Q: What is the target?

A: It is a polymerase nucleotidyl transferase domain-containing protein from Sphingomonadales. The site spans helices, neighbouring strands and a loop.

Q: The target sequence is: MTRILEVFGFGSFFRGAKDAKDIDILLIHQSSDPASCRFAIECKAHFQHHLPNVDVVMLSKTEEAQKQFIAKSGALGLGTIASKDSRMQVSNMARLIIRRNEITTEVPSC

The starting design, a 76-residue minibinder, is: NSERERELEELKDALEMLARNYRKQGILKKDDEESRRRVVRAILEIIREGFPEFYEFFSEEIIRIILKKTIAKLLN

This is the structural model for those sequences.
């Protein structure tokens, strides 16, 4: 009964672009049944609540295998969200996304 | 109303995700009007049972219109 959503970041924000304002998120849901689709949609809404400029792409595992979006976009794995505590897990992940960007967009010291 | 706009986005997401699944299965076919009618009926049933909250914001006729547009876009 516990569903898992895999979360990836892609696009210029995650590549460290200084002026990137849109946060591009990929959600991979395990199956295409209505309950799995609802879980992905709910998590998208949670991300939108915590990240005001977020664009979310949702694919099933099967669709990702066919499209290879992760490889083609160079998407970074950000972790997983479980259905049990999805609200809190998304909130925590959103905070880490913002902190990571602050670190990544700084010029590395040599 | 920002709540209604958010519900519209979620409705479009659900309709697209369900329609993509029927296309992947070969059930939804571009040149088969009967397959389109069957899929529209099936998805509306799924929305009614699995996403009943959409009916608080949209009539079934509106949902059907959006679904037909979603399917047309998907099959292009």
């Amino acid at each position: 009964m516990t569903r898992i959503l895999e979360v990836f970041g892609f696009g210029s924000f995650f590549r460290g672009a200084k002026d990137a304002k849109d946060i591009d998120i990929l959600l991979i849901h395990q199956s295409s049944d209505p309950a799995s689709c609802r879980f992905a949609i709910e998590c998208k809404a949670h991300f939108q609540h915590h990240l005001p400029n977020v664009d979310v792409v949702m694919l099933s595992k099967t669709e990702e295998a066919q499209k290879q979006f992760i490889a083609k976009s160079g998407a970074l794995g950000l972790g997983t969200i479980a259905s049990k505590d999805s609200r809190m897990q998304v909130s925590n992940m959103a905070r880490l996304i913002i902190r990571r960007n602050e670190i990544t967009t700084e010029v590395p010291s040599c | 109303n920002s709540e209604r706009e958010r519900e519209l986005e979620e409705l479009k997401d659900a309709l697209e995700m369900l329609a993509r699944n029927y296309r992947k299965q070969g059930i939804l076919k571009k040149d088969d009007e009967e397959s389109r009618r069957r899929v529209v009926r099936a998805i509306l049933e799924i929305i009614r049972e699995g996403f009943p909250e959409f009916y608080e914001f949209f009539s079934e006729e509106i949902i059907r219109i959006i679904l037909k547009k979603t399917i047309a876009k998907l099959l292009n």

How do they meet?

A: The binder's first helix lies across target residues Cys37, Ile41 and Met58, with Lys44 and Glu63 to either side. Its second and third helices and their connecting loop meet the target's Pro34 and Arg38. All structures and binding changes here are computed predictions, not laboratory measurements. Each mutant is compared with the parent, meaning the best design so far.

Q: Could Arg20→Lys boost the binder's predicted affinity?

A: No, it likely reduces binding greatly. Arg20, on the first helix, forms a salt bridge with target Glu63 and a hydrogen bond to the backbone of target Met58. The lysine mutant cannot be placed reliably, which suggests that positive charge is not enough without arginine's reach and branched hydrogen-bonding tip.

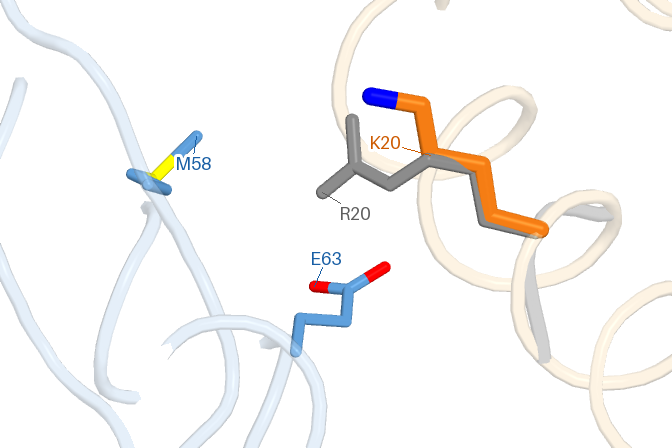
Arg20→Lys laid onto the parent's pose, with the old side chain gray, the new one orange, and target Met58 and Glu63 blue. Throughout, dashed lines are the polar contacts of just the one model drawn; only those that persist from model to model count as bonds in the text.

Q: Does Gly50→Glu bring about stronger predicted binding than the parent's?

A: Yes, stronger binding is predicted, and the edit is kept. This second-helix position retains its backbone hydrogen bond to target Arg38, and the new side chain rests against target Pro34. The gain could come from that contact or from replacing flexible glycine with a residue better suited to a helix.

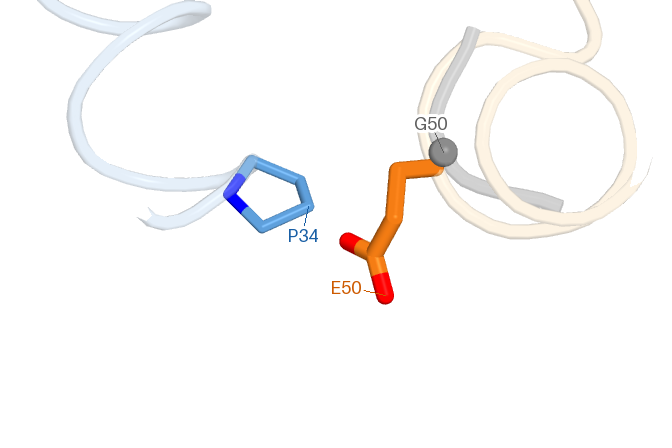
Gly50→Glu beside target Pro34.

Q: Does the Glu9→Thr mutant show enhanced computed affinity over the parent?

A: No, computed affinity is diminished. Glu9, on the first helix, makes a salt bridge with target Lys44 and a hydrogen bond to target Gln48. Threonine only grazes Lys44, and is probably a poor substitute because it is short and uncharged.

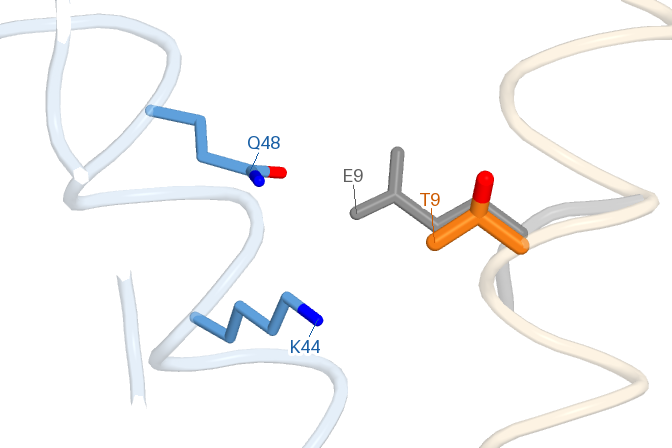
Glu9→Thr with target Lys44 and Gln48.

Q: If Glu53→Leu were the only difference from the parent, would modelled binding remain the same?

A: No, it is expected to decrease. Glu53, on the third helix, pairs with the positive charge of target Arg38, whereas leucine finds no lasting contact. The binder's Glu50 picks up a salt bridge to Arg38, but apparently does not make up the loss.

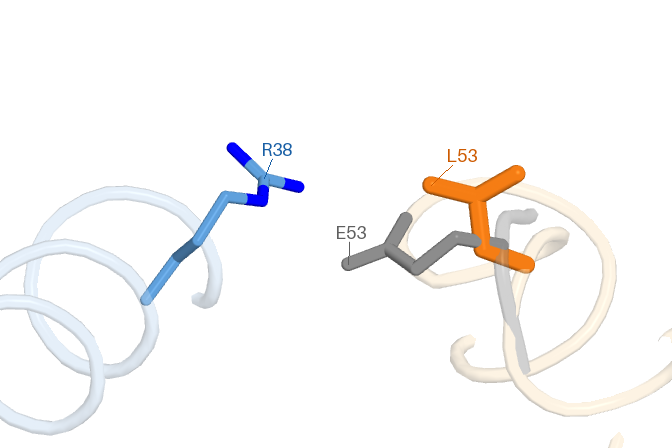
Glu53→Leu near target Arg38.

Q: Could Met17→Phe boost predicted affinity?

A: No, it likely reduces binding sharply. Met17 reaches from the first helix in among the target's His29, Cys37, Ile41 and Met58. With phenylalanine, no dependable bound arrangement emerges. This largely nonpolar patch seems to accommodate a flexible chain better than a broad, rigid ring.

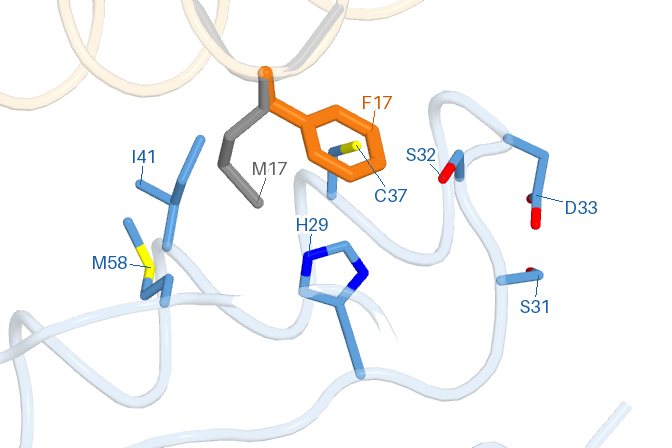
Met17→Phe laid onto the parent's pose, with target residues including His29, Cys37, Ile41 and Met58.

Q: Does Arg20→His bring about stronger modelled binding?

A: No, modelled binding weakens greatly, and the binder's placement becomes uncertain. Histidine is shorter than arginine and mostly neutral, so it probably cannot replace the links to target Glu63 and the Met58 backbone.

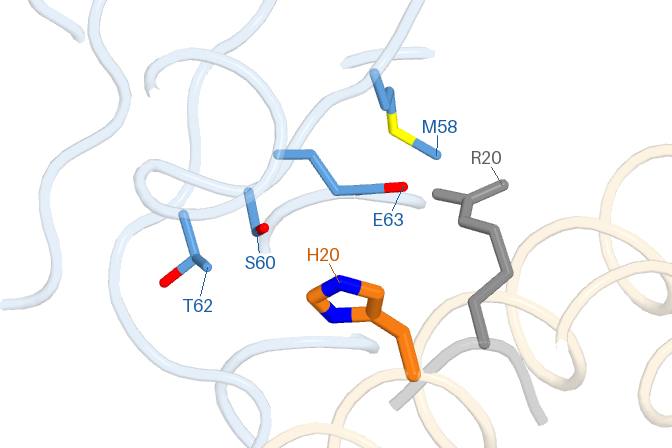
Arg20→His with target Met58, Ser60, Thr62 and Glu63.

Q: Does the Asp13→Asn mutant show enhanced predicted affinity?

A: No, predicted affinity is much diminished. Asp13, on the first helix, sits against target Ile41 and Met58 while forming a salt bridge with Lys44. The mutant has no trustworthy bound structure, but since asparagine is nearly the same size, the missing charge is the likely cause.

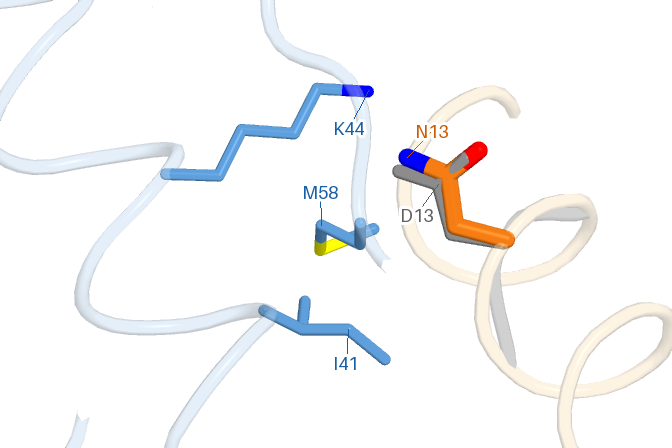
Asp13→Asn laid onto the parent's pose, with target Ile41, Lys44 and Met58.

Q: If Asp13→Glu were the only difference, would computed binding remain the same?

A: No, it is predicted to fall steeply, again without a well-defined complex. Glutamate keeps the charge but adds a carbon. Taken with the asparagine result, this suggests that both charge and length matter for meeting target Lys44 while fitting beside Ile41 and Met58.

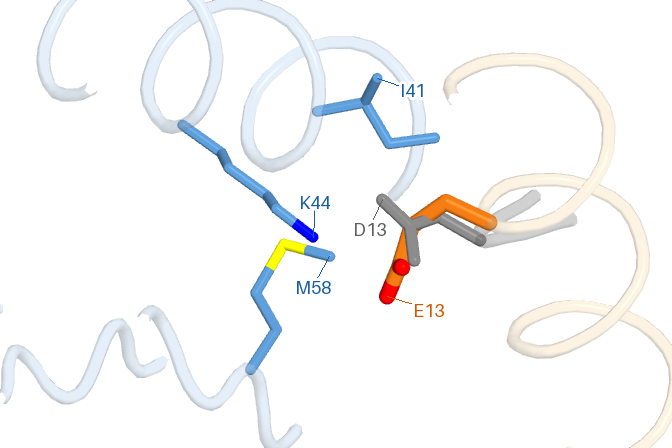
Asp13→Glu with target Ile41, Lys44 and Met58.

Q: Could Arg20→Phe boost modelled affinity?

A: No, a large loss is predicted. The ring still touches target Glu63, but offers neither the salt bridge nor the hydrogen bond to the Met58 backbone. Nearby contacts shift too: binder Met17 trades target Ile41 for Ala40, and binder Leu18 meets target Cys37. Bulk apparently cannot stand in for arginine's polar bonds.

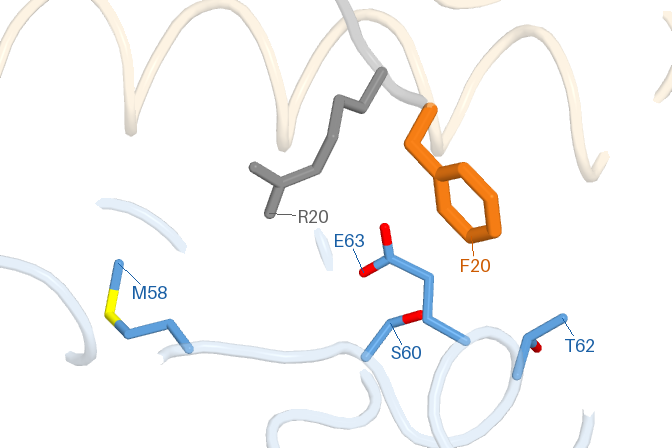
Arg20→Phe with target Met58, Ser60, Thr62 and Glu63.

Q: Does Glu10→Ala bring about stronger computed binding than the parent's?

A: Yes, computed binding is stronger, and this mutant becomes the parent. Glu10, on the first helix, lies against target Ile41. Alanine hardly reaches that residue, while binder Glu9 now nestles against target Lys44. Removing a charge from beside a nonpolar side chain may help, as may alanine's preference for helices.

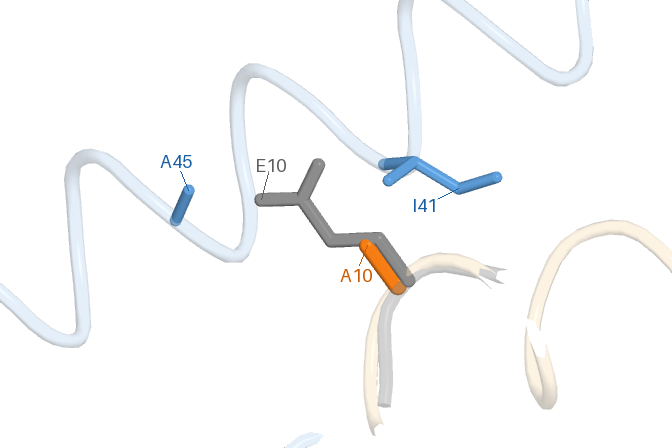
Glu10→Ala with target Ile41 and Ala45.

Q: Does the Lys24→Leu mutant show enhanced predicted affinity?

A: Yes, predicted affinity is enhanced, and the edit carries forward. On the first helix, Lys24 contacts target Thr62, whereas leucine settles against target Glu63. The binder's Phe51 also gains contact with target Pro34. Leucine plausibly covers the carbon portion of Glu63 without needing a charge.

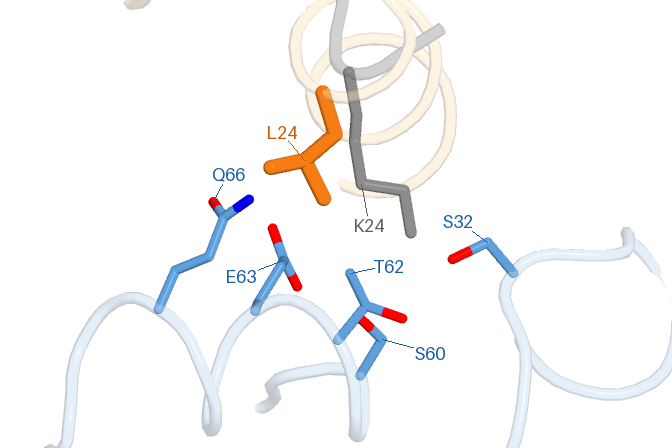
Lys24→Leu with target residues including Thr62, Glu63 and Gln66.

Q: If Leu18→Gln were the only difference, would modelled binding remain the same?

A: Yes, it is expected to stay about level, so the parent keeps Leu18. That first-helix leucine only brushes target Ser32 and Cys37. Glutamine adds a hydrogen bond to the Ser32 backbone, but binder Asp13 loses its close packing with target Lys44. These changes may offset each other.

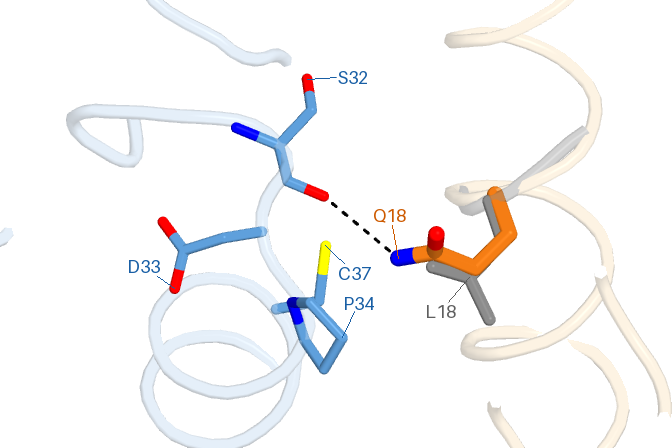
Leu18→Gln with target Ser32, Asp33, Pro34 and Cys37.

Q: Could Asn21→Gly boost predicted affinity?

A: Yes, it likely boosts binding, and the edit joins the parent. Asn21, on the first helix, touches and hydrogen-bonds to Ser32 in the target's loop. Glycine gives up nearly all of that, and binder Asp13 loses packing with target Lys44, but binder Leu18 now rests on target Pro34. Removing the side chain may let the helix seat more favorably.

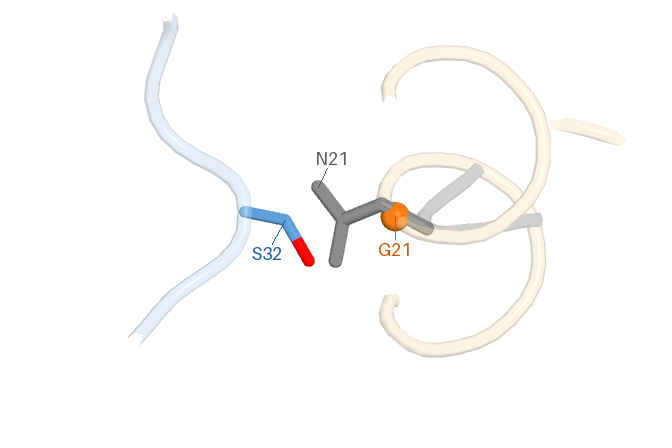
Asn21→Gly beside target Ser32.

Q: Does Leu18→Val bring about stronger modelled binding?

A: No, modelled binding weakens. Valine loses leucine's newly acquired contact with target Pro34 and only skims Cys37. It is probably too short, and its branching next to the backbone is also less suited to a helix.

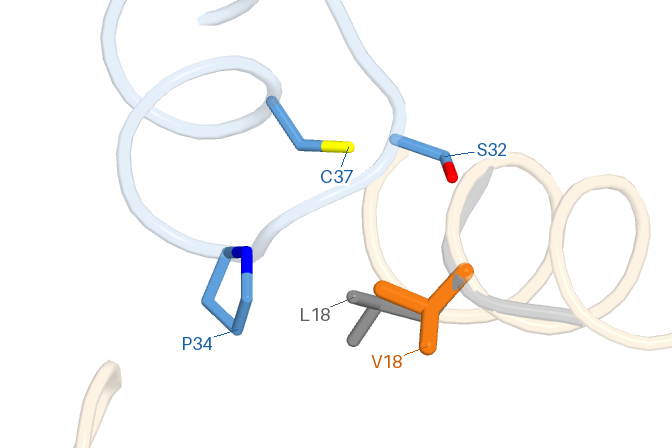
Leu18→Val with target Ser32, Pro34 and Cys37.

Q: Does the Glu50→Ala mutant show enhanced computed affinity?

A: No, computed affinity is comparable, and Glu50 stays. Alanine keeps the backbone hydrogen bond to target Arg38 but drops the contact with Pro34. The earlier gain over glycine may therefore owe more to a steadier helix than to glutamate's charge or packing.

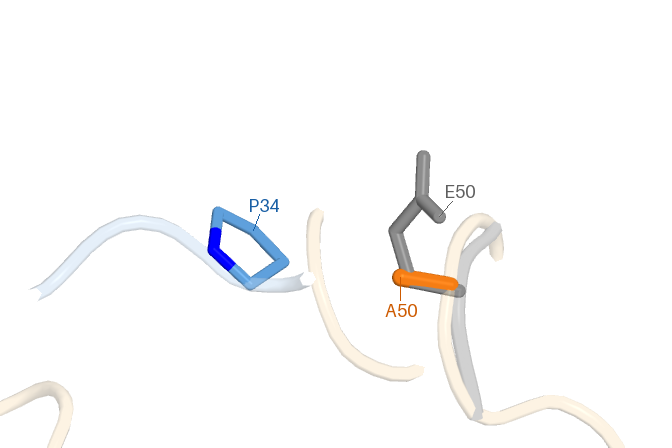
Glu50→Ala beside target Pro34.

Q: If Phe51→Gln were the only difference, would predicted binding remain the same?

A: No, it is expected to drop greatly. Phe51, in the loop after the binder's second helix, leans against target Arg38, and the glutamine mutant finds no convincing position on the target. An aromatic face can pack well along arginine, which a flexible polar side chain presumably cannot match.

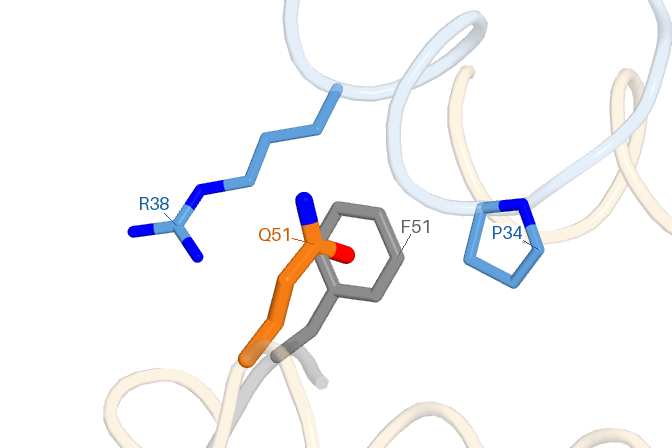
Phe51→Gln with target Pro34 and Arg38.

Q: Could Ala10→Glu boost the current parent's modelled affinity?

A: No, it likely reduces binding. Restoring glutamate brings back the fuller contact with target Ile41, yet alanine is favored in this background too. That supports the idea that a charge against this nonpolar surface costs more than the contact returns.

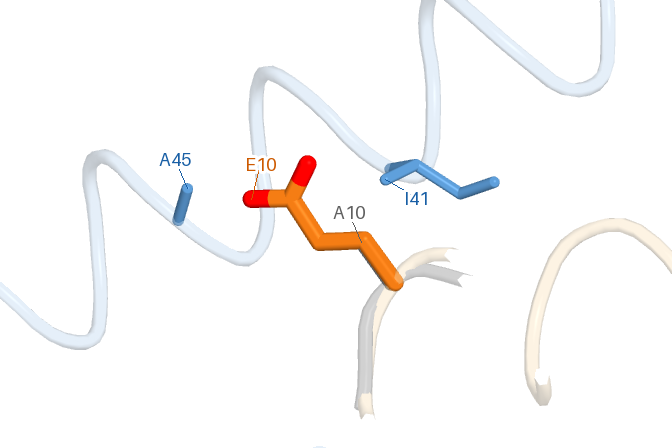
Ala10→Glu with target Ile41 and Ala45.

Q: Does Ile46→Leu bring about stronger predicted binding?

A: No, predicted binding roughly matches the parent's, so Ile46 stays. Either side chain reaches from the second helix to target Pro34, suggesting that this nonpolar contact tolerates a change in branching.

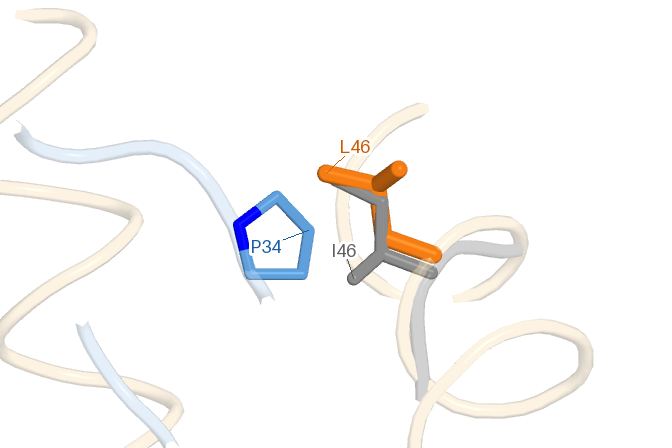
Ile46→Leu beside target Pro34.

Q: Which design comes out best overall?

A: The one carrying Glu10→Ala/Asn21→Gly/Lys24→Leu/Gly50→Glu. It is predicted to bind far better than the starting design, and its interface is modelled with confidence.

Its sequence is: NSERERELEALKDALEMLARGYRLQGILKKDDEESRRRVVRAILEIIREEFPEFYEFFSEEIIRIILKKTIAKLLN

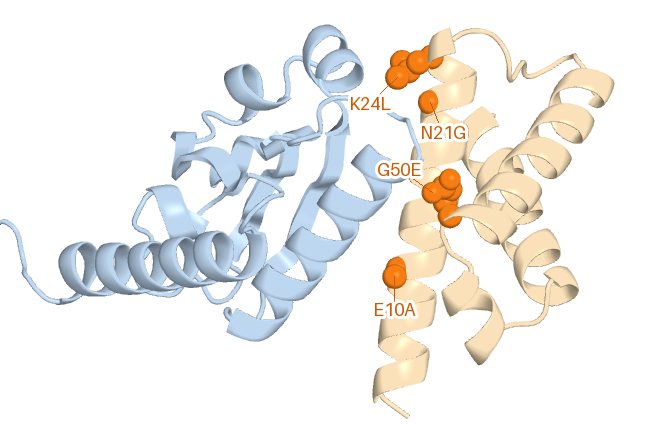
The whole final complex, with the target pale blue, the binder pale orange, and side chains that differ from the start as orange spheres.

Q: What does this target want from a binder?

A: The predictions favor a closely fitted core on the binder's first helix. Asp13 supplies a short, negative side chain for target Lys44, Met17 a flexible nonpolar one for the patch around target Ile41 and Met58, and Arg20 a link between target Glu63 and the Met58 backbone. Alongside these, the binder's aromatic Phe51 lies against target Arg38. Every replacement tried at these positions brings a large predicted loss, even the conservative ones.

Around that core, they favor acidic binder residues at Glu9 and Glu53, facing target Lys44 and Arg38 respectively. They also favor leucine over valine at binder position 18 and either isoleucine or leucine at 46, both against target Pro34, and leucine at 24, which in the final design meets target Thr62 and Glu63. Small residues suit binder positions 10 and 21, while glutamate or alanine serves at 50.

The predictions argue against glutamate beside target Ile41, glycine at binder position 50, and giving up the salt bridges. They also caution against judging an edit by added contact alone, since a new hydrogen bond can leave computed binding level and trimming a side chain can improve it.